A binder for this site on a phosphohydrolase from Pseudomonadota has to reconcile two kinds of chemistry. Aromatic side chains offer surface to bury, but they lie among lysines and acidic loop residues, which are costly to strip of water without a polar partner. Everything said here about structure and binding comes from computation, not measurement.

Target sequence: MKQSDMLGMLDFLHQAEQLKDTLRSAHTTQGRKESTAEHTWRLCLMAMLFEREMPEIDHAKLMQMCVIHDLGEAISGDIAAVDQDPSIDKSHQERLDLQTLIAPLNQSMQQHILALWDEYEQAETPEAKVAKGLDKLETLIQHNQGLNPDDFDYEFNLHYGKKYTDQHPLLAAIREIVDQDTAAKVKSTGHR

Starting minibinder, 64 residues in three helices: MRKRLSDMSLSELMREMRAYGRAMRRGRKRRPDDDEDERIFRRAFRKEYGSADEEEFQLYMQMQ

A model of the two together, with the target as the first chain:
């Protein structure tokens, strides 16, 4: 490995630290907002836990896809970037942001990350569908678990992500259990 | 004092998006700025709900 490649990897890792500061609206049980990095970490933990129940899946690819799927959110933690050109499609802007973040890496690694991200966004391969389903489940679990504001909308969560969680028998079974918790939240918080 | 949408946190944008959805469902007339506001809301929605697609965004707005 060339020294320039090692320096590029370190620079990328410095930039990727931004995901630790990219806050989501859901809260932990201790009441702080979760970061995108923490969401991604638990998504990868779930992929590991479920591996043996999904023998048809390329788990090395699934894990890599989960690790990188939100890298484009690091630069766009601020919504202001979407105001610059209203003709730009949103997924195109996220792809541009990802390209900016990975630019310090050598060309081979950049192409690998972009290919994984493009596959995830297209949601056509078994790995991409499972990755999206896991992402939906992690989000729903955190929404149900966290100490959220009183106006948090749980009712939409009974519908959110079903097309992806329904596409694998394991994810559908887990989703049913998660939906019981969601329904309890809807009932106990009252809808406006 | 009201913030511009572009200056809001994700939590603030999610609240504004819900209020917008309720107003539109109750028949508020569409304004010239609504297209820009909806672009900002779609991006915020995708951040909160991952790579959610347009169908999921429209369902969210309909349910408000």
């Amino acid at each position: 490995m060339k020294q320039s490649d090692m320096l590029g990897m370190l620079d990328f890792l410095h930039q990727a630290e931004q995901l630790k500061d990219t806050l989501r609206s859901a809260h932990t049980t201790q009441g702080r907002k979760e970061s995108t990095a923490e969401h991604t970490w638990r998504l990868c933990l779930m992929a590991m836990l479920f591996e043996r129940e999904m023998p048809e899946i390329d788990h090395a690819k699934l894990m890599q896809m989960c690790v990188i799927h939100d890298l484009g959110e690091a630069i766009s933690g601020d919504i202001a970037a979407v105001d610059q050109d209203p003709s730009i499609d949103k997924s195109h802007q996220e792809r541009l942001d990802l390209q900016t973040l990975i630019a310090p890496l050598n060309q081979s690694m950049q192409q690998h990350i972009l290919a994984l991200w493009d596959e995830y966004e297209q949601a056509e391969t078994p790995e991409a569908k499972v990755a999206k389903g896991l992402d939906k489940l992690e989000t729903l679990i955190q929404h149900n678990q966290g100490l959220n504001p009183d106006d948090f909308d749980y009712e939409f969560n009974l519908h959110y992500g079903k097309k992806y969680t329904d596409q694998h028998p394991l994810l559908a079974a887990i989703r049913e259990i998660v939906d019981q918790d969601t329904a309890a939240k809807v009932k106990s918080t009252g809808h406006r | 004092m009201r913030k511009r949408l572009s200056d809001m946190s994700l939590s603030e944008l999610m609240r504004e998006m819900r209020a917008y959805g309720r107003a539109m469902r109750r028949g508020r007339k569409r304004r010239p700025d609504d297209d820009e506001d909806e672009r900002i809301f779609r991006r915020a929605f995708r951040k909160e709900y991952g790579s959610a697609d347009e169908e999921e965004f429209q369902l969210y707005m309909q349910m408000q």

The first variant is R39T+A52P. The binder's Arg39, in helix 2, grazes target Val82, Asp83 and Pro86, and its Ala52, in the following loop, grazes target Lys136 and Tyr160. The swaps leave an equally good predicted binder, and the start remains the running best. Both new residues stay peripheral, which probably explains the tolerance.

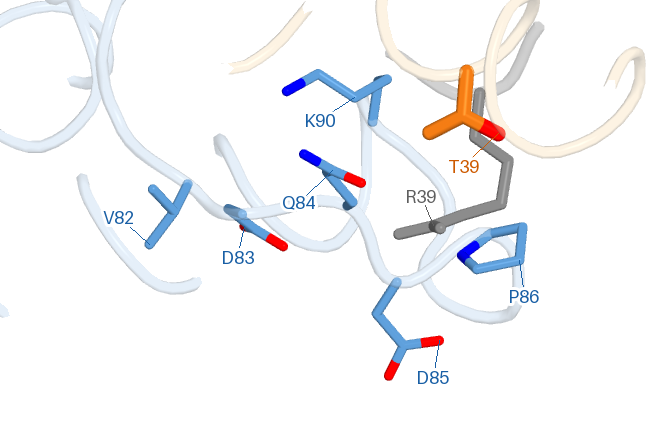
R39T near target Val82, Asp83, Gln84 and Pro86, with the old side chain gray, the new one orange and target residues blue. Dashes in these pictures mark polar contacts in a single prediction; the description keeps to bonds found in a majority of the models.

E56D+Y60M alters helix 3, where Glu56 forms a salt bridge with target Lys136 and Tyr60 rests on target Phe156. The modelled interaction is undisturbed in strength. The pose shifts and the bridge goes, but Asp56 keeps its contacts with target Tyr160 and Gly161 while Met60 covers Phe156, apparently well enough.

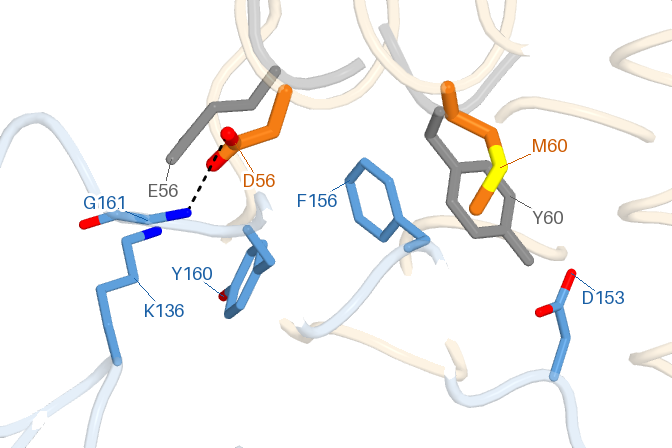
E56D+Y60M with target Lys136, Phe156 and Tyr160.

R39A+Y49D trims the peripheral Arg39 and replaces the binder's loop residue Tyr49, which nestles against target His143, Phe156 and Tyr160 and hydrogen-bonds to Asn157. This binder is predicted to underperform the running best by far. No reliable pose emerges; I suspect a small carboxylate cannot replace a ring among aromatics, though the swaps are not separated.

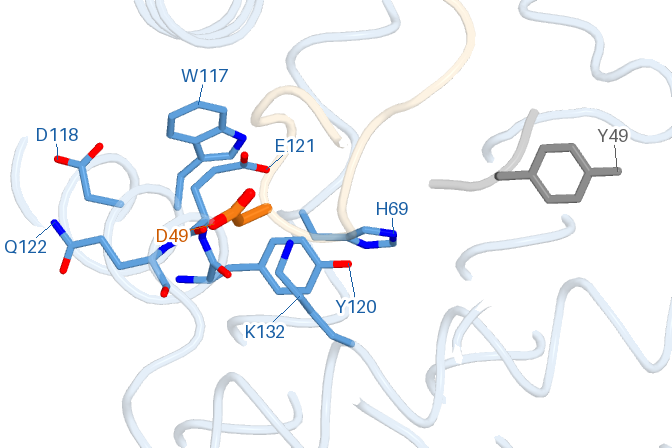
Y49D, laid onto the earlier design's pose, with target Trp117, Tyr120, Glu121 and Lys132.

In M14S+R46L, Met14 of helix 1 has no lasting partner, and Arg46 of helix 2 leans on target Lys90. The variant is computed to engage the target about as strongly as the running best. Leu46 only brushes Lys90, so that packing looks dispensable.

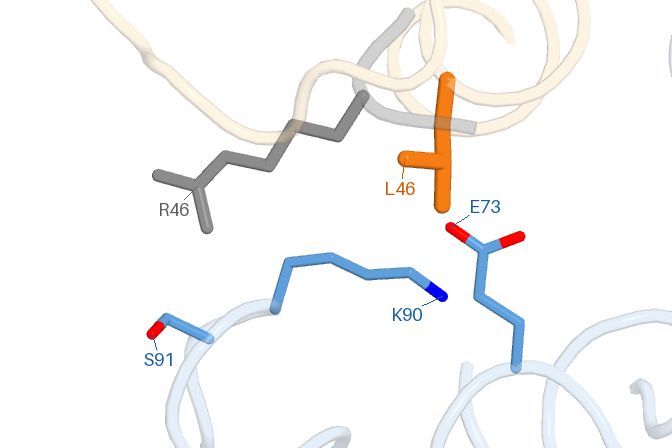
R46L beside target Glu73, Lys90 and Ser91.

E48D+S51D shortens Glu48, which ends helix 2 and hydrogen-bonds to target Ser25, and replaces loop residue Ser51, which touches target Tyr120. Predicted binding stays about level. Asp48 loses the hydrogen bond, while Asp51 pairs with target Lys132 but approaches Glu121 and Asp135, so attraction and repulsion may cancel.

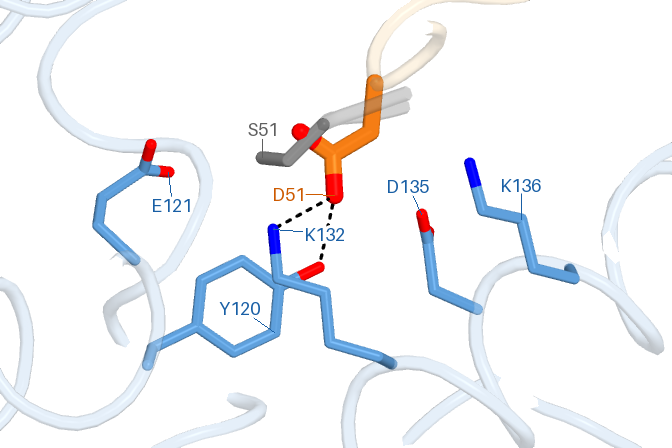
S51D among target Tyr120, Glu121, Lys132 and Asp135.

R2K+R25K exchanges arginines at the binder's N-terminus and in helix 1, neither in steady contact with the target. The computed interaction is undisturbed. The lysines keep the charge and likewise stay off the interface.

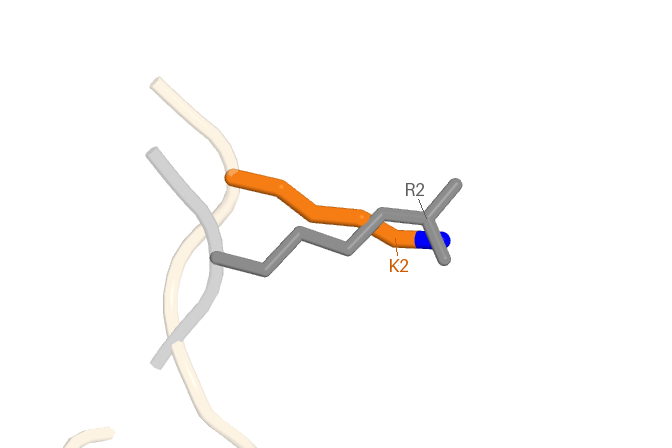
R2K, with no target residue near enough to draw.

L10Q+R25K repeats the swap at 25 and replaces Leu10 of helix 1, which lies against target Arg24. This binder is predicted to outbind the running best, and both swaps are carried forward. In a shifted pose, Gln10 and the backbone of binder Lys47 hydrogen-bond to target Ser25. Since R25K made no evident difference earlier, the likely cause is Gln10, whose amide suits this polar loop.

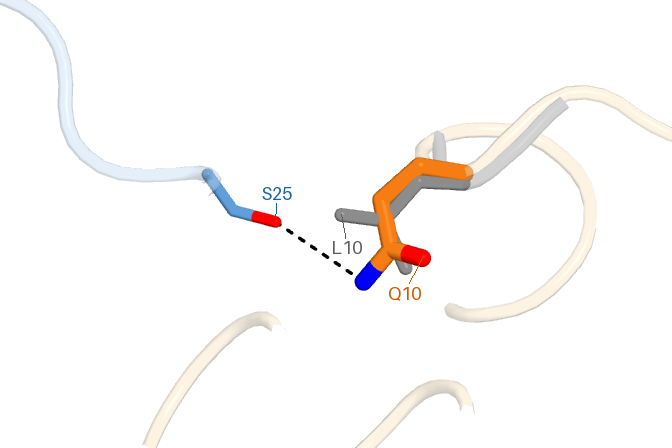
L10Q beside target Ser25, with the old binder laid onto the new pose.

A52E+Y60F adds charge at the lightly engaged Ala52 and takes the hydroxyl from Tyr60, which now rests on target Asp153 and Phe156. The variant is expected to engage the target less strongly than the running best. Phe60 retains Phe156, but the pose moves, Glu52 sits near target Glu94 and Glu121, and binder Lys47 lets go of Ser25. Charge repulsion plausibly contributes.

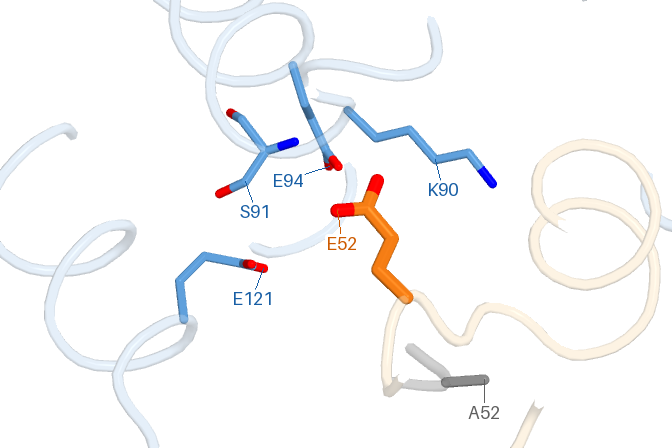
A52E with target Lys90, Glu94 and Glu121, the old binder laid onto the new pose.

D53E+E56D lengthens one binder acid and shortens another: loop residue Asp53 pairs with target Lys163, and Glu56 with target Lys136. The swaps give a stronger predicted binder, and both are kept. Glu53 holds Lys163 and also packs against and hydrogen-bonds to target Tyr164, while Asp56 gives up its bridge but stays on Tyr160. The extra reach at 53 may be what helps, although no variant isolates it.

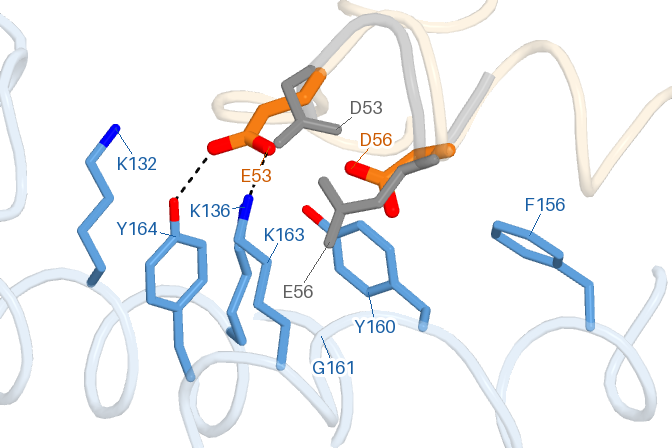
D53E+E56D with target Lys136, Tyr160, Lys163 and Tyr164.

G21A+S51G changes Gly21, away from the interface in helix 1, and Ser51, by now hydrogen-bonded to target Asp135 and Lys136. The modelled interaction is reinforced, making this the running best. Gly51 keeps a backbone hydrogen bond to Lys136, and its neighbor Gly50 gains one to target Tyr160. Glycine may let the loop settle, alanine may steady the helix, or both.

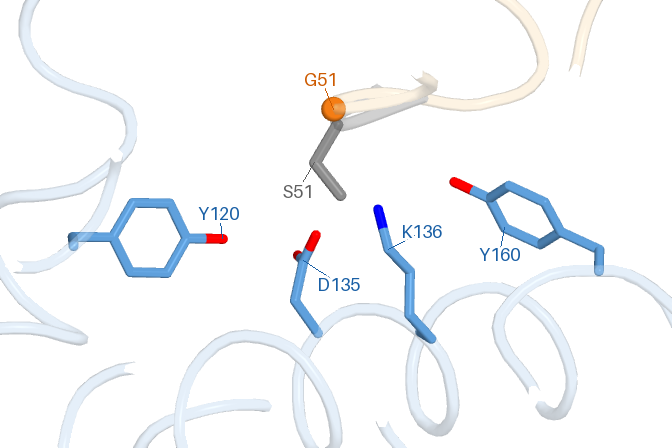
S51G near target Asp135, Lys136 and Tyr160.

Y49S+Y60L removes two binder rings that both touch target Phe156, Tyr49 also bonding to Asn157. This binder is predicted to fall far below the running best. It cannot be placed with confidence, perhaps because the smaller side chains leave the aromatic patch poorly covered.

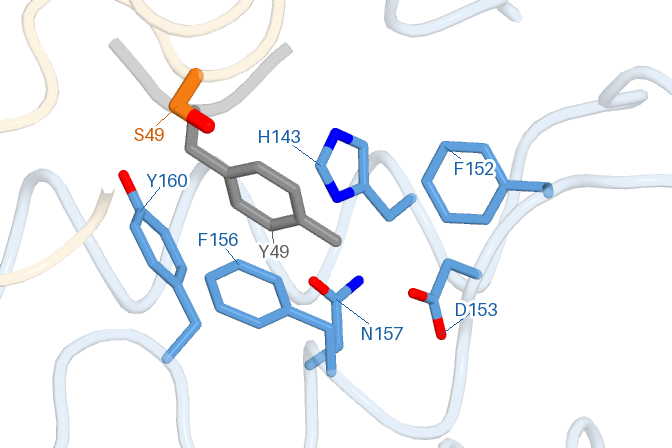
Y49S with target His143, Phe156, Asn157 and Tyr160.

Y49F+Q64N deletes the Tyr49 hydroxyl, partner to target Asn157, and shortens the terminal Gln64, which hydrogen-bonds to target Asp153. The variant is computed to engage the target far less strongly than the running best. Phe49 still sits among the aromatics, but both hydrogen bonds vanish. Ring packing alone seems insufficient, though either loss could dominate.

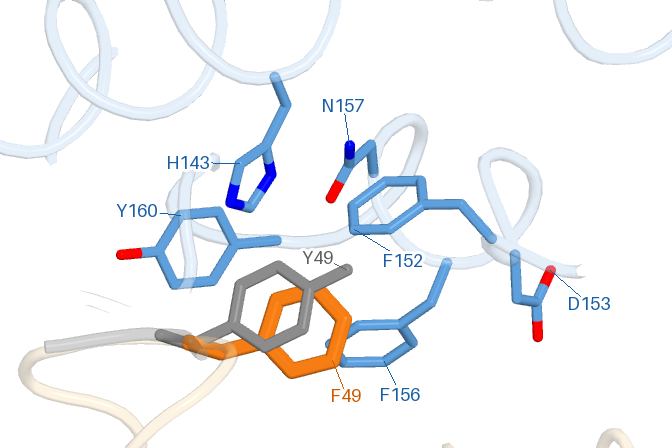
Y49F among target His143, Phe156, Asn157 and Tyr160.

R18Y+A52E replaces Arg18 of helix 1, which grips both the carboxylate and backbone of target Asp151, and Ala52, which skims target Lys136 and Tyr160. The pair leaves a much weaker predicted binder. With no trustworthy pose, I can only infer that losing the salt bridge, again adding an acid at 52, or both are costly.

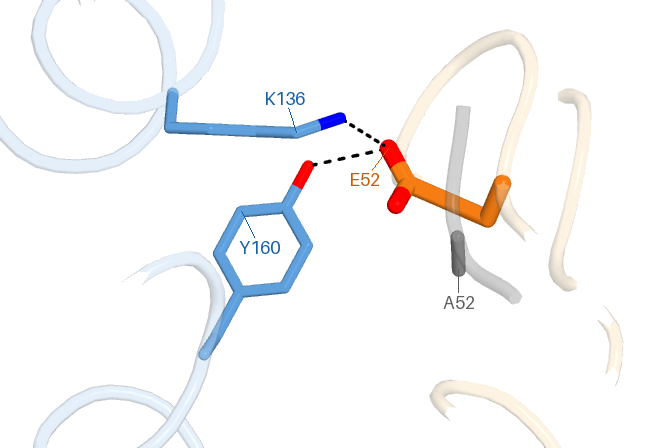
A52E beside target Lys136 and Tyr160.

In R39N+L59F, Arg39 now lies against target Asp83, and Leu59 of helix 3 against target Phe156 and His159. The predicted interaction is undermined. Phe59 keeps the same partners, while Asn39 moves to target Pro86 and binder Arg43 loses its salt bridge to Asp83. A looser hold on that acidic loop may be responsible, as may bulk at 59.

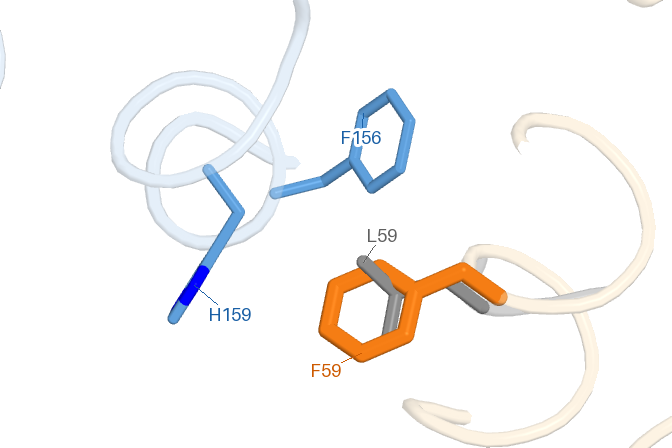
L59F against target Phe156 and His159.

R43L+L59Y replaces Arg43, the helix 2 partner of target Asp83, and puts another ring where Leu59 meets target Phe156 and His159. This binder is modelled to underperform the running best by a wide margin. Tyr59 keeps those neighbors and Leu43 touches target Ala81, but the pose shifts and helix 1 loses contacts. Again a lost bridge and a larger residue 59 coincide, so either could be the cause.

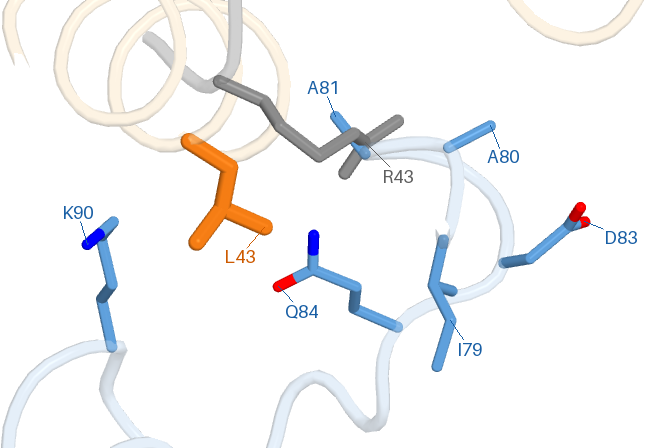
R43L near target Ile79, Ala81 and Asp83.

E48D+D56V shortens Glu48, which contacts target Ser25, His143 and Phe152, and replaces Asp56, which rests on target Tyr160. The variant is predicted to engage the target far less strongly than the running best. No dependable pose is available to explain why. E48D was tolerated in an earlier setting, which casts suspicion on the branched, nonpolar valine, but Glu48 may matter more by now.

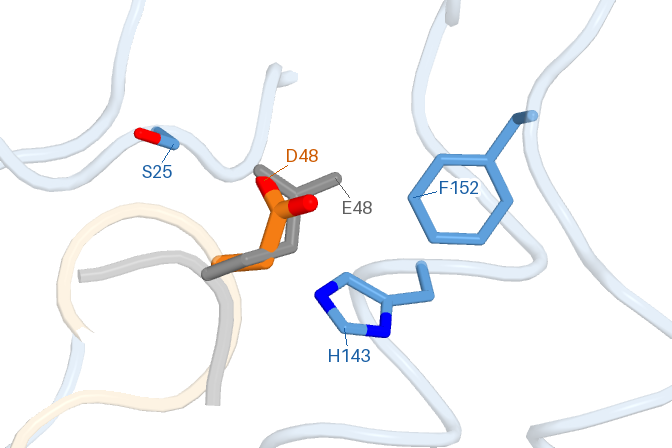
E48D with target Ser25, His143 and Phe152.

The best design overall carries L10Q+G21A+R25K+S51G+D53E+E56D. It is predicted to bind far better than the start, with a confidently modelled interface.

Final sequence: MRKRLSDMSQSELMREMRAYARAMKRGRKRRPDDDEDERIFRRAFRKEYGGAEEEDFQLYMQMQ

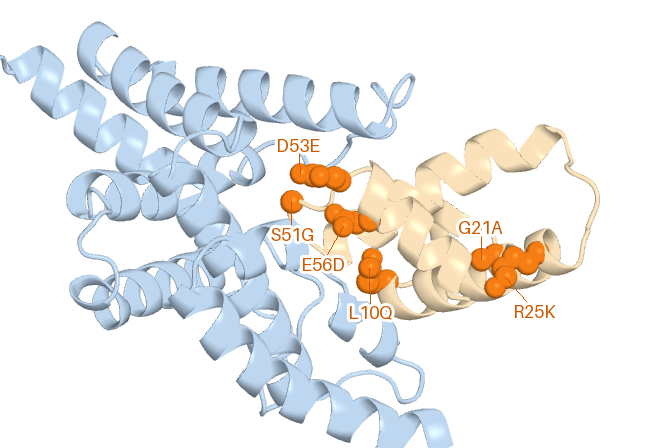
The final complex, with the target pale blue, the binder pale orange and side chains that differ from the start as orange spheres.

The predictions favor a binder that covers the target's aromatic patch and satisfies the polar groups around it. At the center they favor tyrosine at 49, its ring against target His143, Phe156 and Tyr160 and its hydroxyl on Asn157, with binder Phe45, Leu59, Tyr60 and Met63 completing the cover of Phe156. Around this, they favor arginines at 15 and 18 for target Asp151 and at 39 and 43 for target Asp83, glutamine at 10 and glutamate at 48 beside target Ser25, glutamate at 53 reaching target Lys163 and Tyr164, and glutamine at 64 for target Asp153. Glycines at 50 and 51 offer their backbone to the target, and either acid serves at 56.

With the caution that the swaps came in pairs, the predictions argue against replacing Tyr49, even with phenylalanine, giving up Arg18 or Arg43, or placing glutamate at 52, valine at 56 or an aromatic ring at 59.